User: A loop tryptophan stands out in the binding site on my target, the anaerobic ribonucleoside-triphosphate reductase activating protein from Micrococcales.

Target: MTVAEAVGRGGEQSLLGTAPPPPGDGALRWSRFVPATEAEGPGRRAAVWVQGCAVRCPGCFNPQLWAVRGAHSEAPGQLADRWVAAATAAGARGITLLGGEPFDQAGALAVVAEAFRDAGLTVMTFSGYTLERLRVWAATRPDIARLLAATDLLCDGPYLRDLPDTTRPWIGSRNQSIRALTPVYADRVQAIASAGGADSLEVRISRDGTVAVNGWATDAALAALLDDLGIRADRPSTVAVATLEKENPS

Starting minibinder: MENEIKIPKEIFEEVIKILKENGDVVTLRFPIKGKKIVLDIKLSEEKREVYKETLKELLDIYKEKGYDKIKGMKAGFLIQFLLAYKN

Predicted complex (target, then binder):
């Protein structure tokens, strides 16, 4: 299967020539914010998963993030203030913008990204669009240009399930790129290119009975975890080594 | 065998310390490759009560017979410990 064949299906029409949706009412649609994680980019970072994705790669790991329905919806300036404070209190050095598709909400996310940069924190962004396409669109879309300008580290390109990447961190398929858009992560990107890197699964356990999971897992490891929690799963199998971390309040 | 995440004794003992000292949240991190995921799981109060009883049994075995009698502890059981901690 070629890259062209893999991206030629239904929900990938934006990859073949359709730009991201134009800005809406200015609110950010999002699903989850974590003040600090080490599973979503280099070091300790806040992470946000936006809700809504026009790219919709076949085999996407999080198809529940494709539709906008059920999203939190809030003014990005208010979110930025709250999230910078939470990230700072949690000792995060930056934010990772994930989700759905961050560039489908580039204007609202640029407000958030700029607030993190103004606070001395770095910005990492994921996109199912390629950087080449984003740059073409940025010539006539100030929102896309703005979010690109606010990003230090970019992981770009659609997920292609037939091209699994087993050596590089943070990305799922070999067609995807990890790019330093500013000098902040240039050495880290070079190190990944020469020696690869590791991924992890984070399991965050709260006294209210919430078990929040983010990062990376095999189907077997996830099934085994869910089965152990009494949430029936189809295919158990995993081996892992735990690393413990004491959490600070947000 | 490969269905189990084995928890070293040192990690188990650190979890016990964290449960005694920690406030609201514990984070576990596993080096693993695979698919990128995000999800939340909320356990009911009924299930939390069951896990409290499991925790008591494991702590009794540990106290009376040592960690070797609870070896092979899965990651799921460790999560059960943590969820039972507060109530």
């Amino acid at each position: 299967m070629t890259v062209a064949e893999a991206v030629g299906r239904g929900g990938e029409q934006s990859l073949l020539g359709t730009a991201p949706p134009p800005p809406g009412d200015g609110a950010l649609r999002w699903s989850r914010f974590v003040p600090a994680t080490e599973a979503e980019g280099p070091g300790r970072r806040a992470a946000v998963w936006v809700q809504g994705c026009a790219v919709r790669c076949p085999g996407c790991f999080n198809p529940q993030l494709w539709a906008v329905r059920g999203a939190h919806s809030e003014a990005p300036g208010q979110l930025a203030d709250r999230w910078v404070a939470a990230a700072t209190a949690a000792g995060a050095r930056g934010i990772t913008l994930l989700g759905g598709e961050p560039f489908d909400q580039a204007g609202a996310l640029a407000v958030v990204a700029e607030a993190f940069r103004d606070a001395g924190l770095t910005v990492m962004t994921f996109s199912g669009y390629t950087l080449e396409r984003l740059r073409v669109w940025a010539a006539t879309r100030p929102d896309i240009a703005r979010l690109l300008a606010a990003t230090d580290l970019l992981c770009d390109g659609p997920y292609l399930r037939d091209l699994p990447d087993t050596t590089r961190p943070w990305i799922g398929s070999r067609n995807q790129s990890i790019r330093a858009l500013t000098p902040v992560y240039a050495d880290r990107v070079q190190a990944i290119a020469s020696a690869g890197g590791a991924d992890s699964l984070e399991v965050r356990i709260s006294r209210d009975g919430t078990v929040a999971v983010n990062g990376w897992a095999t189907d077997a490891a996830l099934a085994a975890l869910l089965d152990d929690l009494g949430i029936r799963a189809d295919r158990p199998s995993t081996v892992a080594v735990a690393t413990l971390e004491k959490e600070n309040p947000s | 065998m490969e269905n189990e995440i084995k928890i070293p004794k040192e990690i188990f003992e650190e979890v016990i310390k964290i449960l005694k000292e920690n406030g609201d949240v514990v984070t576990l991190r596993f080096p693993i490759k695979g698919k990128k995921i995000v999800l939340d799981i909320k356990l009911s109060e009924e299930k939390r009560e069951v896990y409290k009883e499991t925790l008591k049994e494991l702590l009794d075995i540990y106290k009376e017979k040592g960690y070797d009698k609870i070896k092979g502890m899965k990651a799921g059981f460790l999560i059960q410990f943590l969820l039972a901690y507060k109530n």

Binder Lys47 hydrogen-bonds to the backbone of target Gly230. Does valine in its place hurt or help?

Advisor: Every structure and binding effect here is computed rather than measured. This mutation is predicted to do neither. Valine only grazes target Leu229, suggesting this loop's hydrogen bond is dispensable. The starting sequence remains the working design.

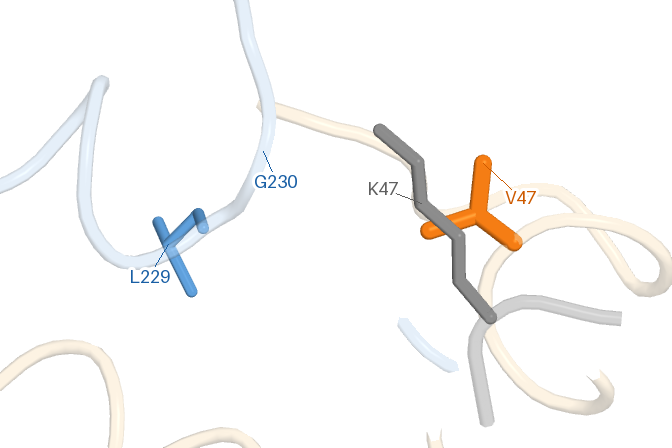
Valine (orange) in place of Lys47 (gray), with target Leu229 and Gly230 (blue). Here and below, any dashes link polar atoms that lie close in one sampled model; a bond that most other predictions lack is treated as absent in the text.

User: Val26 pairs backbones with target Ile205, while strand residue Lys36 contacts target Glu40, Phe61, Phe126 and Trp216. With asparagine in place of Val26 and serine in place of Lys36, does the binder attach better?

Advisor: Yes, it is predicted to attach better, and both mutations carry forward. The pose shifts: Asn26 keeps the pairing, while Ser36 lies against target Trp216 and gains a backbone hydrogen bond to Asn62. Neither mutation can be credited alone.

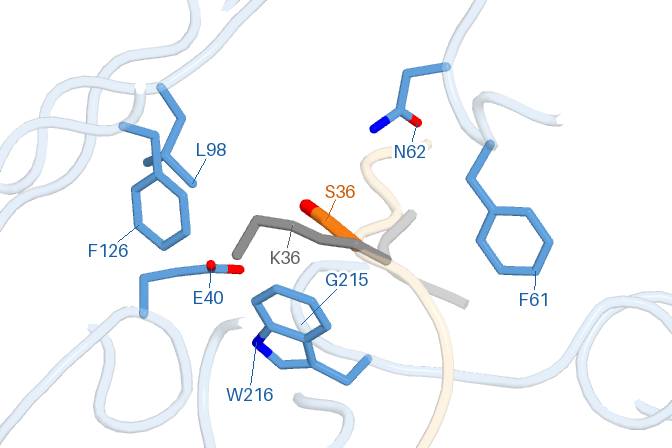
Serine in place of Lys36, with target Asn62 and Trp216.

User: Should I prioritize tyrosine in place of Pro31 with valine in place of Lys35? The proline brushes target Asp199 and Ser200; the lysine's contacts include target Phe61 and a salt bridge to Asp219.

Advisor: No, predicted binding falls sharply, leaving no reliable pose. Losing the salt bridge or reshaping either strand could be responsible.

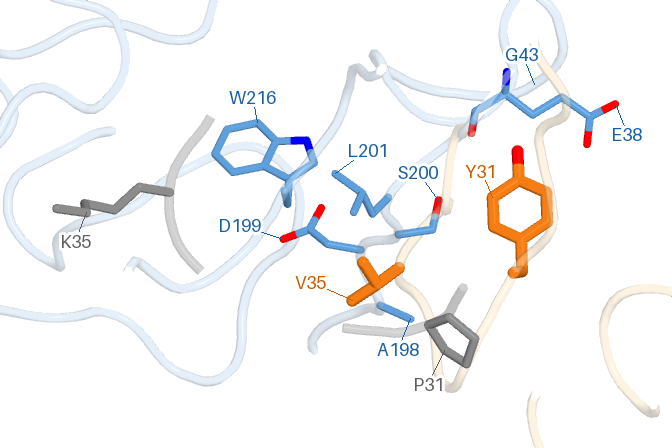
Tyrosine in place of Pro31 and valine in place of Lys35, overlaid on the earlier pose near target Asp199 and Trp216.

User: Loop residue Lys33 salt-bridges target Asp199 and hydrogen-bonds to the Arg168 and Gly197 backbones. Is asparagine in its place predicted to be better?

Advisor: No, far worse, with no dependable placement. Asparagine lacks the charge and probably the reach for those partners.

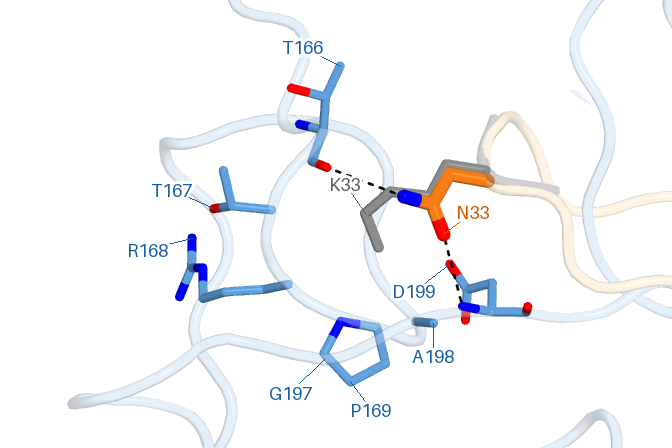
Asparagine in place of Lys33, with target Arg168, Gly197 and Asp199.

User: What do tyrosine in place of Asn26 and aspartate in place of Ile32 do to the complex's strength? Asn26 pairs with target Ile205; loop residue Ile32 rests against target Ser200, Leu201 and Ala217.

Advisor: They are predicted to weaken it. Both backbone pairings survive, but Asp32 loses the packing against target Ser200 and Leu201. A charge may suit that partly nonpolar spot poorly, though tyrosine could contribute.

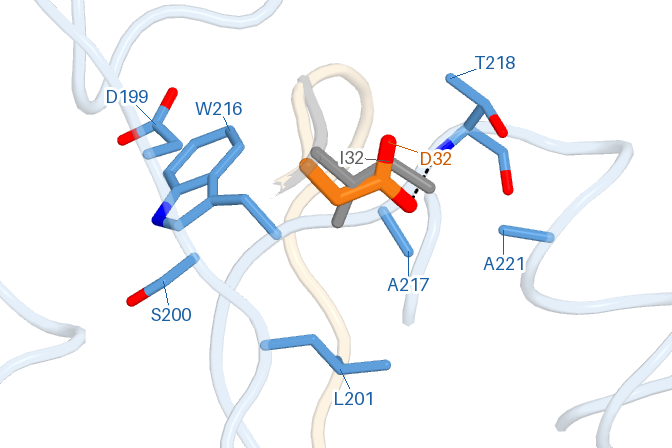
Aspartate in place of Ile32, with target Ser200, Leu201 and Ala217.

User: Gly34 skims target Ile171 and Trp216, and Asp40 salt-bridges target Arg32. Is binding enhanced by tyrosine in place of Gly34 with asparagine in place of Asp40?

Advisor: No, predicted binding is greatly diminished, and the pose is uncertain. Crowding in the loop and the lost charge are both plausible causes.

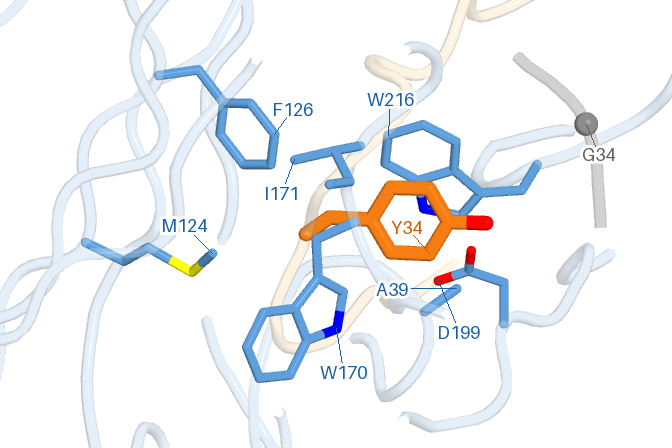
Tyrosine in place of Gly34, overlaid on the earlier pose near target Ile171 and Trp216.

User: Leu28 pairs backbones with target Val203; helix residue Ile79 nestles among target Val203, Ile205, Val211 and Leu229. Say whether valine in place of Leu28 with glutamine in place of Ile79 hurts or helps.

Advisor: It hurts predicted binding badly, and no trustworthy pose emerges. A polar amide probably suits that hydrophobic patch poorly, although the mutations are not separated.

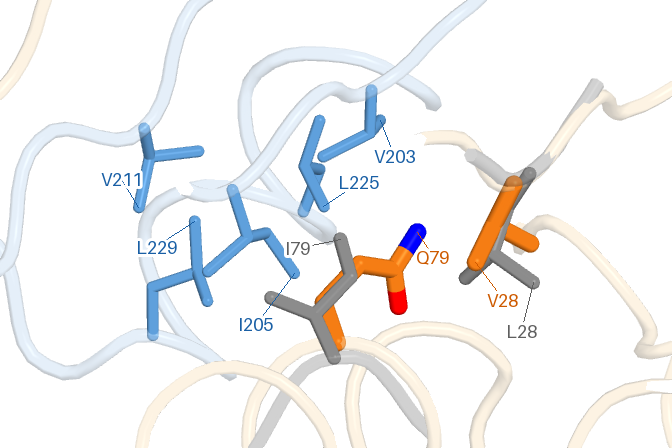
Valine in place of Leu28 and glutamine in place of Ile79, with target Val203, Ile205 and Leu229.

User: Does the binder attach better with just methionine in place of Gly34, the glycine near target Trp216?

Advisor: No, it is expected to attach far less well, with no settled pose. Both replacements suggest this loop needs glycine's small size or backbone freedom.

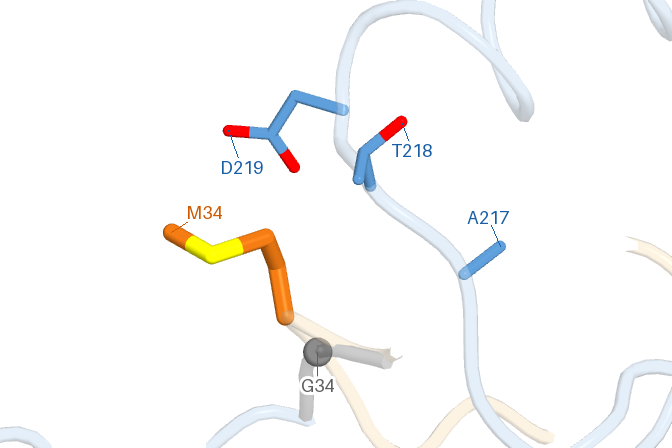
Methionine in place of Gly34, with target Ala217, Thr218 and Asp219.

User: Val38 touches target Arg32 and Trp49, and its backbone hydrogen-bonds to target Asn62 and Gln64. Should I prioritize proline in its place?

Advisor: No, computed binding drops steeply, and the binder cannot be placed reliably. Proline lacks a backbone amide hydrogen and likely distorts this strand.

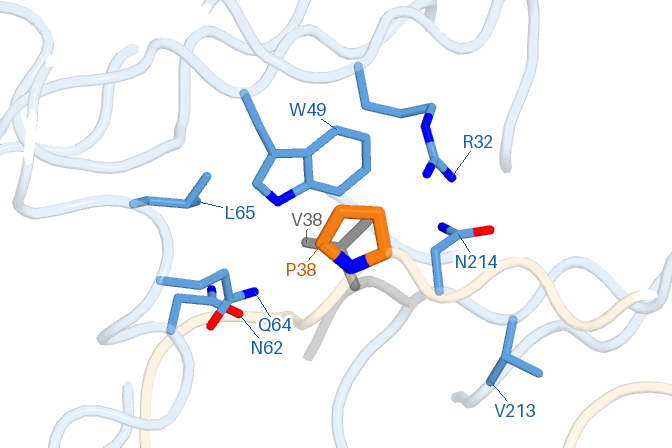
Proline in place of Val38, with target Arg32, Trp49 and Asn62.

User: Strand residue Arg29 salt-bridges target Glu38 and Glu202; helix residue Leu83 meets target Ile205 and Gly209. Is the design with tyrosine in place of Arg29 and tryptophan in place of Leu83 the better binder?

Advisor: Yes, predicted better, and it becomes the working design. Tyr29 lies against both glutamates without salt bridges. Trp83 contacts target Arg207 and Gly209 and hydrogen-bonds to the Arg207 backbone, which leucine's side chain cannot do. That may outweigh the lost charge.

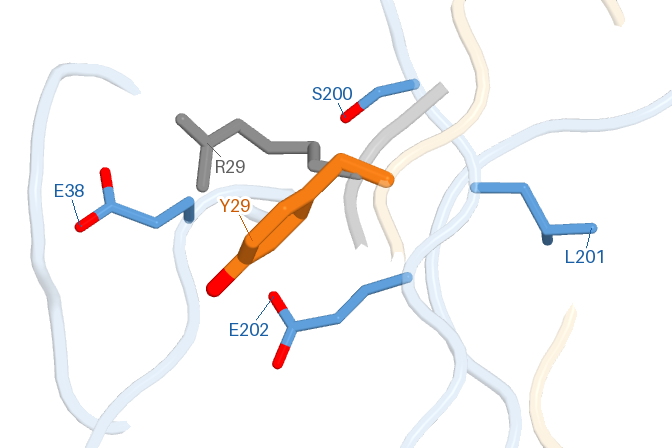
Tyrosine in place of Arg29, with target Glu38 and Glu202.

User: Asn26 pairs with target Ile205, and loop residue Ile70 lightly touches target Leu244 and Asn248. What do glutamine in place of Asn26 and methionine in place of Ile70 do to the complex?

Advisor: They greatly weaken it in the prediction, leaving its arrangement unresolved. The contacts do not explain why.

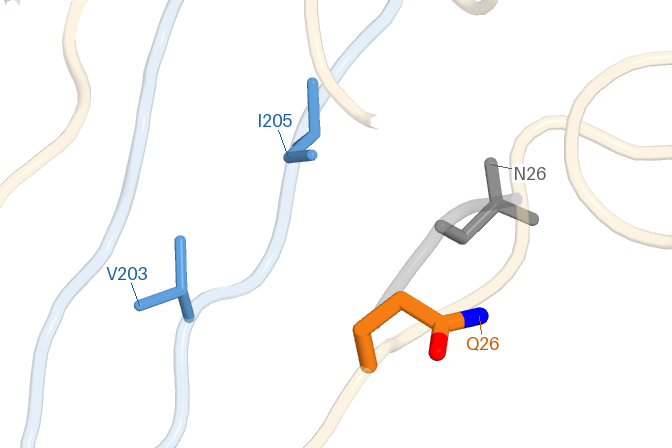
Glutamine in place of Asn26, overlaid on the earlier pose near target Val203 and Ile205.

User: Is binding enhanced by arginine in place of both Lys33 and Lys71? The first reaches target Arg168, Gly197 and Asp199; the second's backbone hydrogen-bonds to target Asn248.

Advisor: No, modelled binding is much diminished, without a credible pose. Charge is preserved, so lysine's shape may matter at position 33, though the other mutation could share the blame.

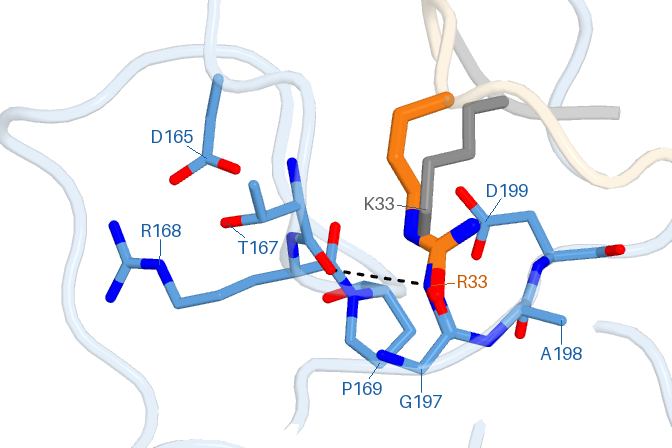
Arginine in place of Lys33, with target Arg168, Gly197 and Asp199.

User: Tyr29 rests against target Glu38 and Glu202. Does restoring arginine in its place hurt or help?

Advisor: It helps predicted binding and joins the working design. The pose shifts and both salt bridges return, suggesting this acidic patch prefers a positive partner. The earlier gain therefore traces to Trp83, now the only difference from the design before that double mutation.

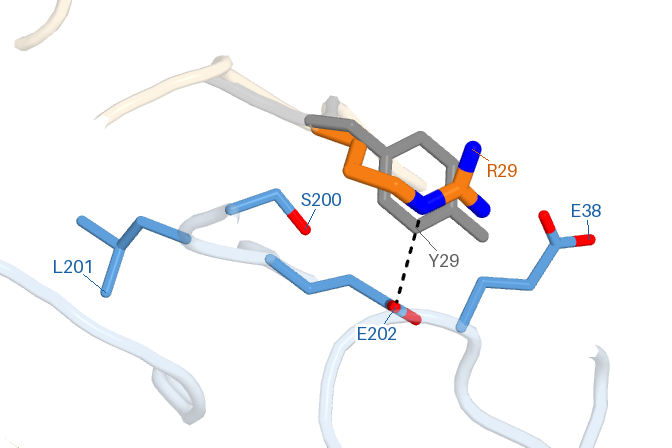
Arginine in place of Tyr29, with target Glu38, Ser200 and Glu202.

User: Leu39 pairs backbones with target Val213 and touches Leu222; terminal Asn87 grazes target Arg207. Should I prioritize proline in place of Leu39 with aspartate in place of Asn87?

Advisor: No, expected binding falls heavily, and no convincing pose remains. Proline probably breaks the strand pairing, but aspartate's share is unknown.

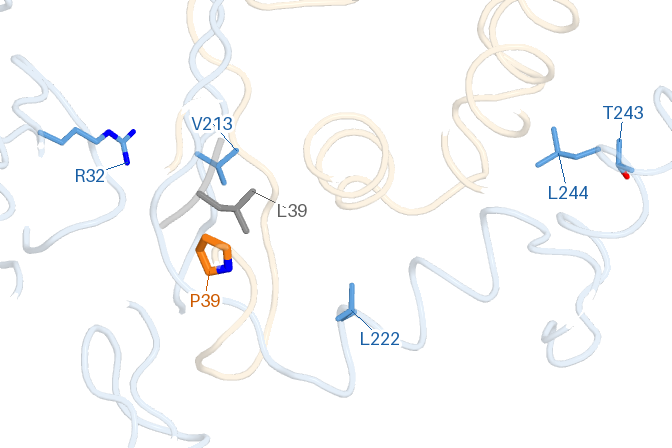
Proline in place of Leu39, with target Arg32, Val213 and Leu222.

User: In the binder's helices, Arg48 brushes target Arg207 and Phe77 leans on target Asp228. Is tyrosine in place of Arg48 with isoleucine in place of Phe77 predicted to be better?

Advisor: No, far worse. Tyr48 meets target Gly209 and Ile77 meets target Leu225, but binder Gln80 loses its hydrogen bond to target Asp228, and Trp83 leaves target Ile205. Either mutation might unsettle that helix's fit.

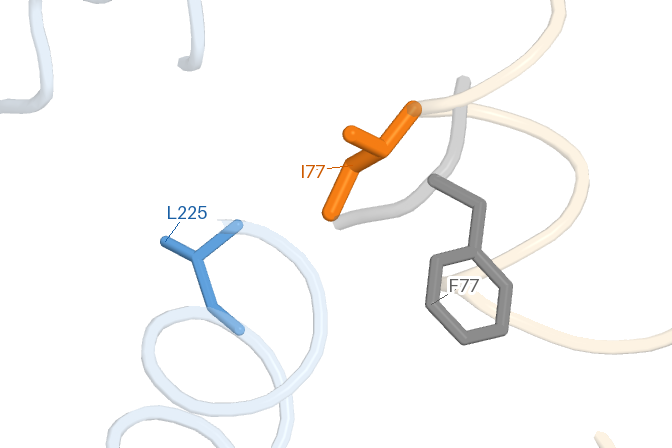
Isoleucine in place of Phe77 near target Leu225, with the earlier binder overlaid on the new pose.

User: Which design is best overall, and what does this target want?

Advisor: The best has asparagine in place of Val26, serine in place of Lys36 and tryptophan in place of Leu83. Its predicted binding is far better than the starting design's.

Final sequence: MENEIKIPKEIFEEVIKILKENGDVNTLRFPIKGKSIVLDIKLSEEKREVYKETLKELLDIYKEKGYDKIKGMKAGFLIQFLWAYKN

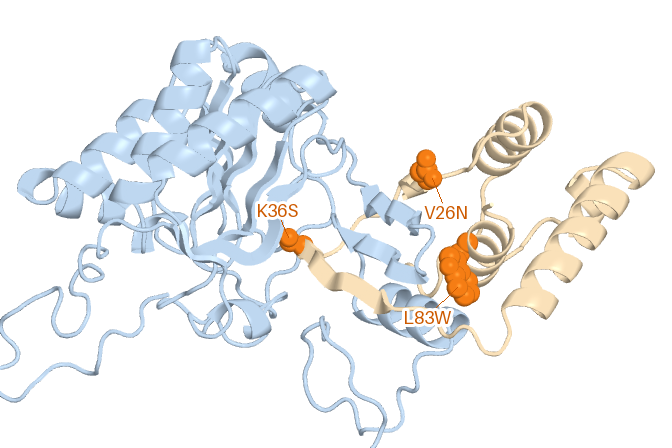
The final complex, with the target pale blue, the binder pale orange and the changed side chains as orange spheres.

The predictions favor two binder strands pairing backbones with the target, along target residues 199–205 and 209–217. On the binder, they favor arginine at 29 and lysine at 33 facing acidic residues, glycine at 34, and tryptophan at 83 for packing and hydrogen bonding. Paired mutations give more tentative support to hydrophobic side chains at 32 and 79, salt bridges from Lys35 and Asp40, and Asn26 together with Ser36. They disfavor proline in the second strand, bulk at 34, and probably polar groups against the target's hydrophobic patches.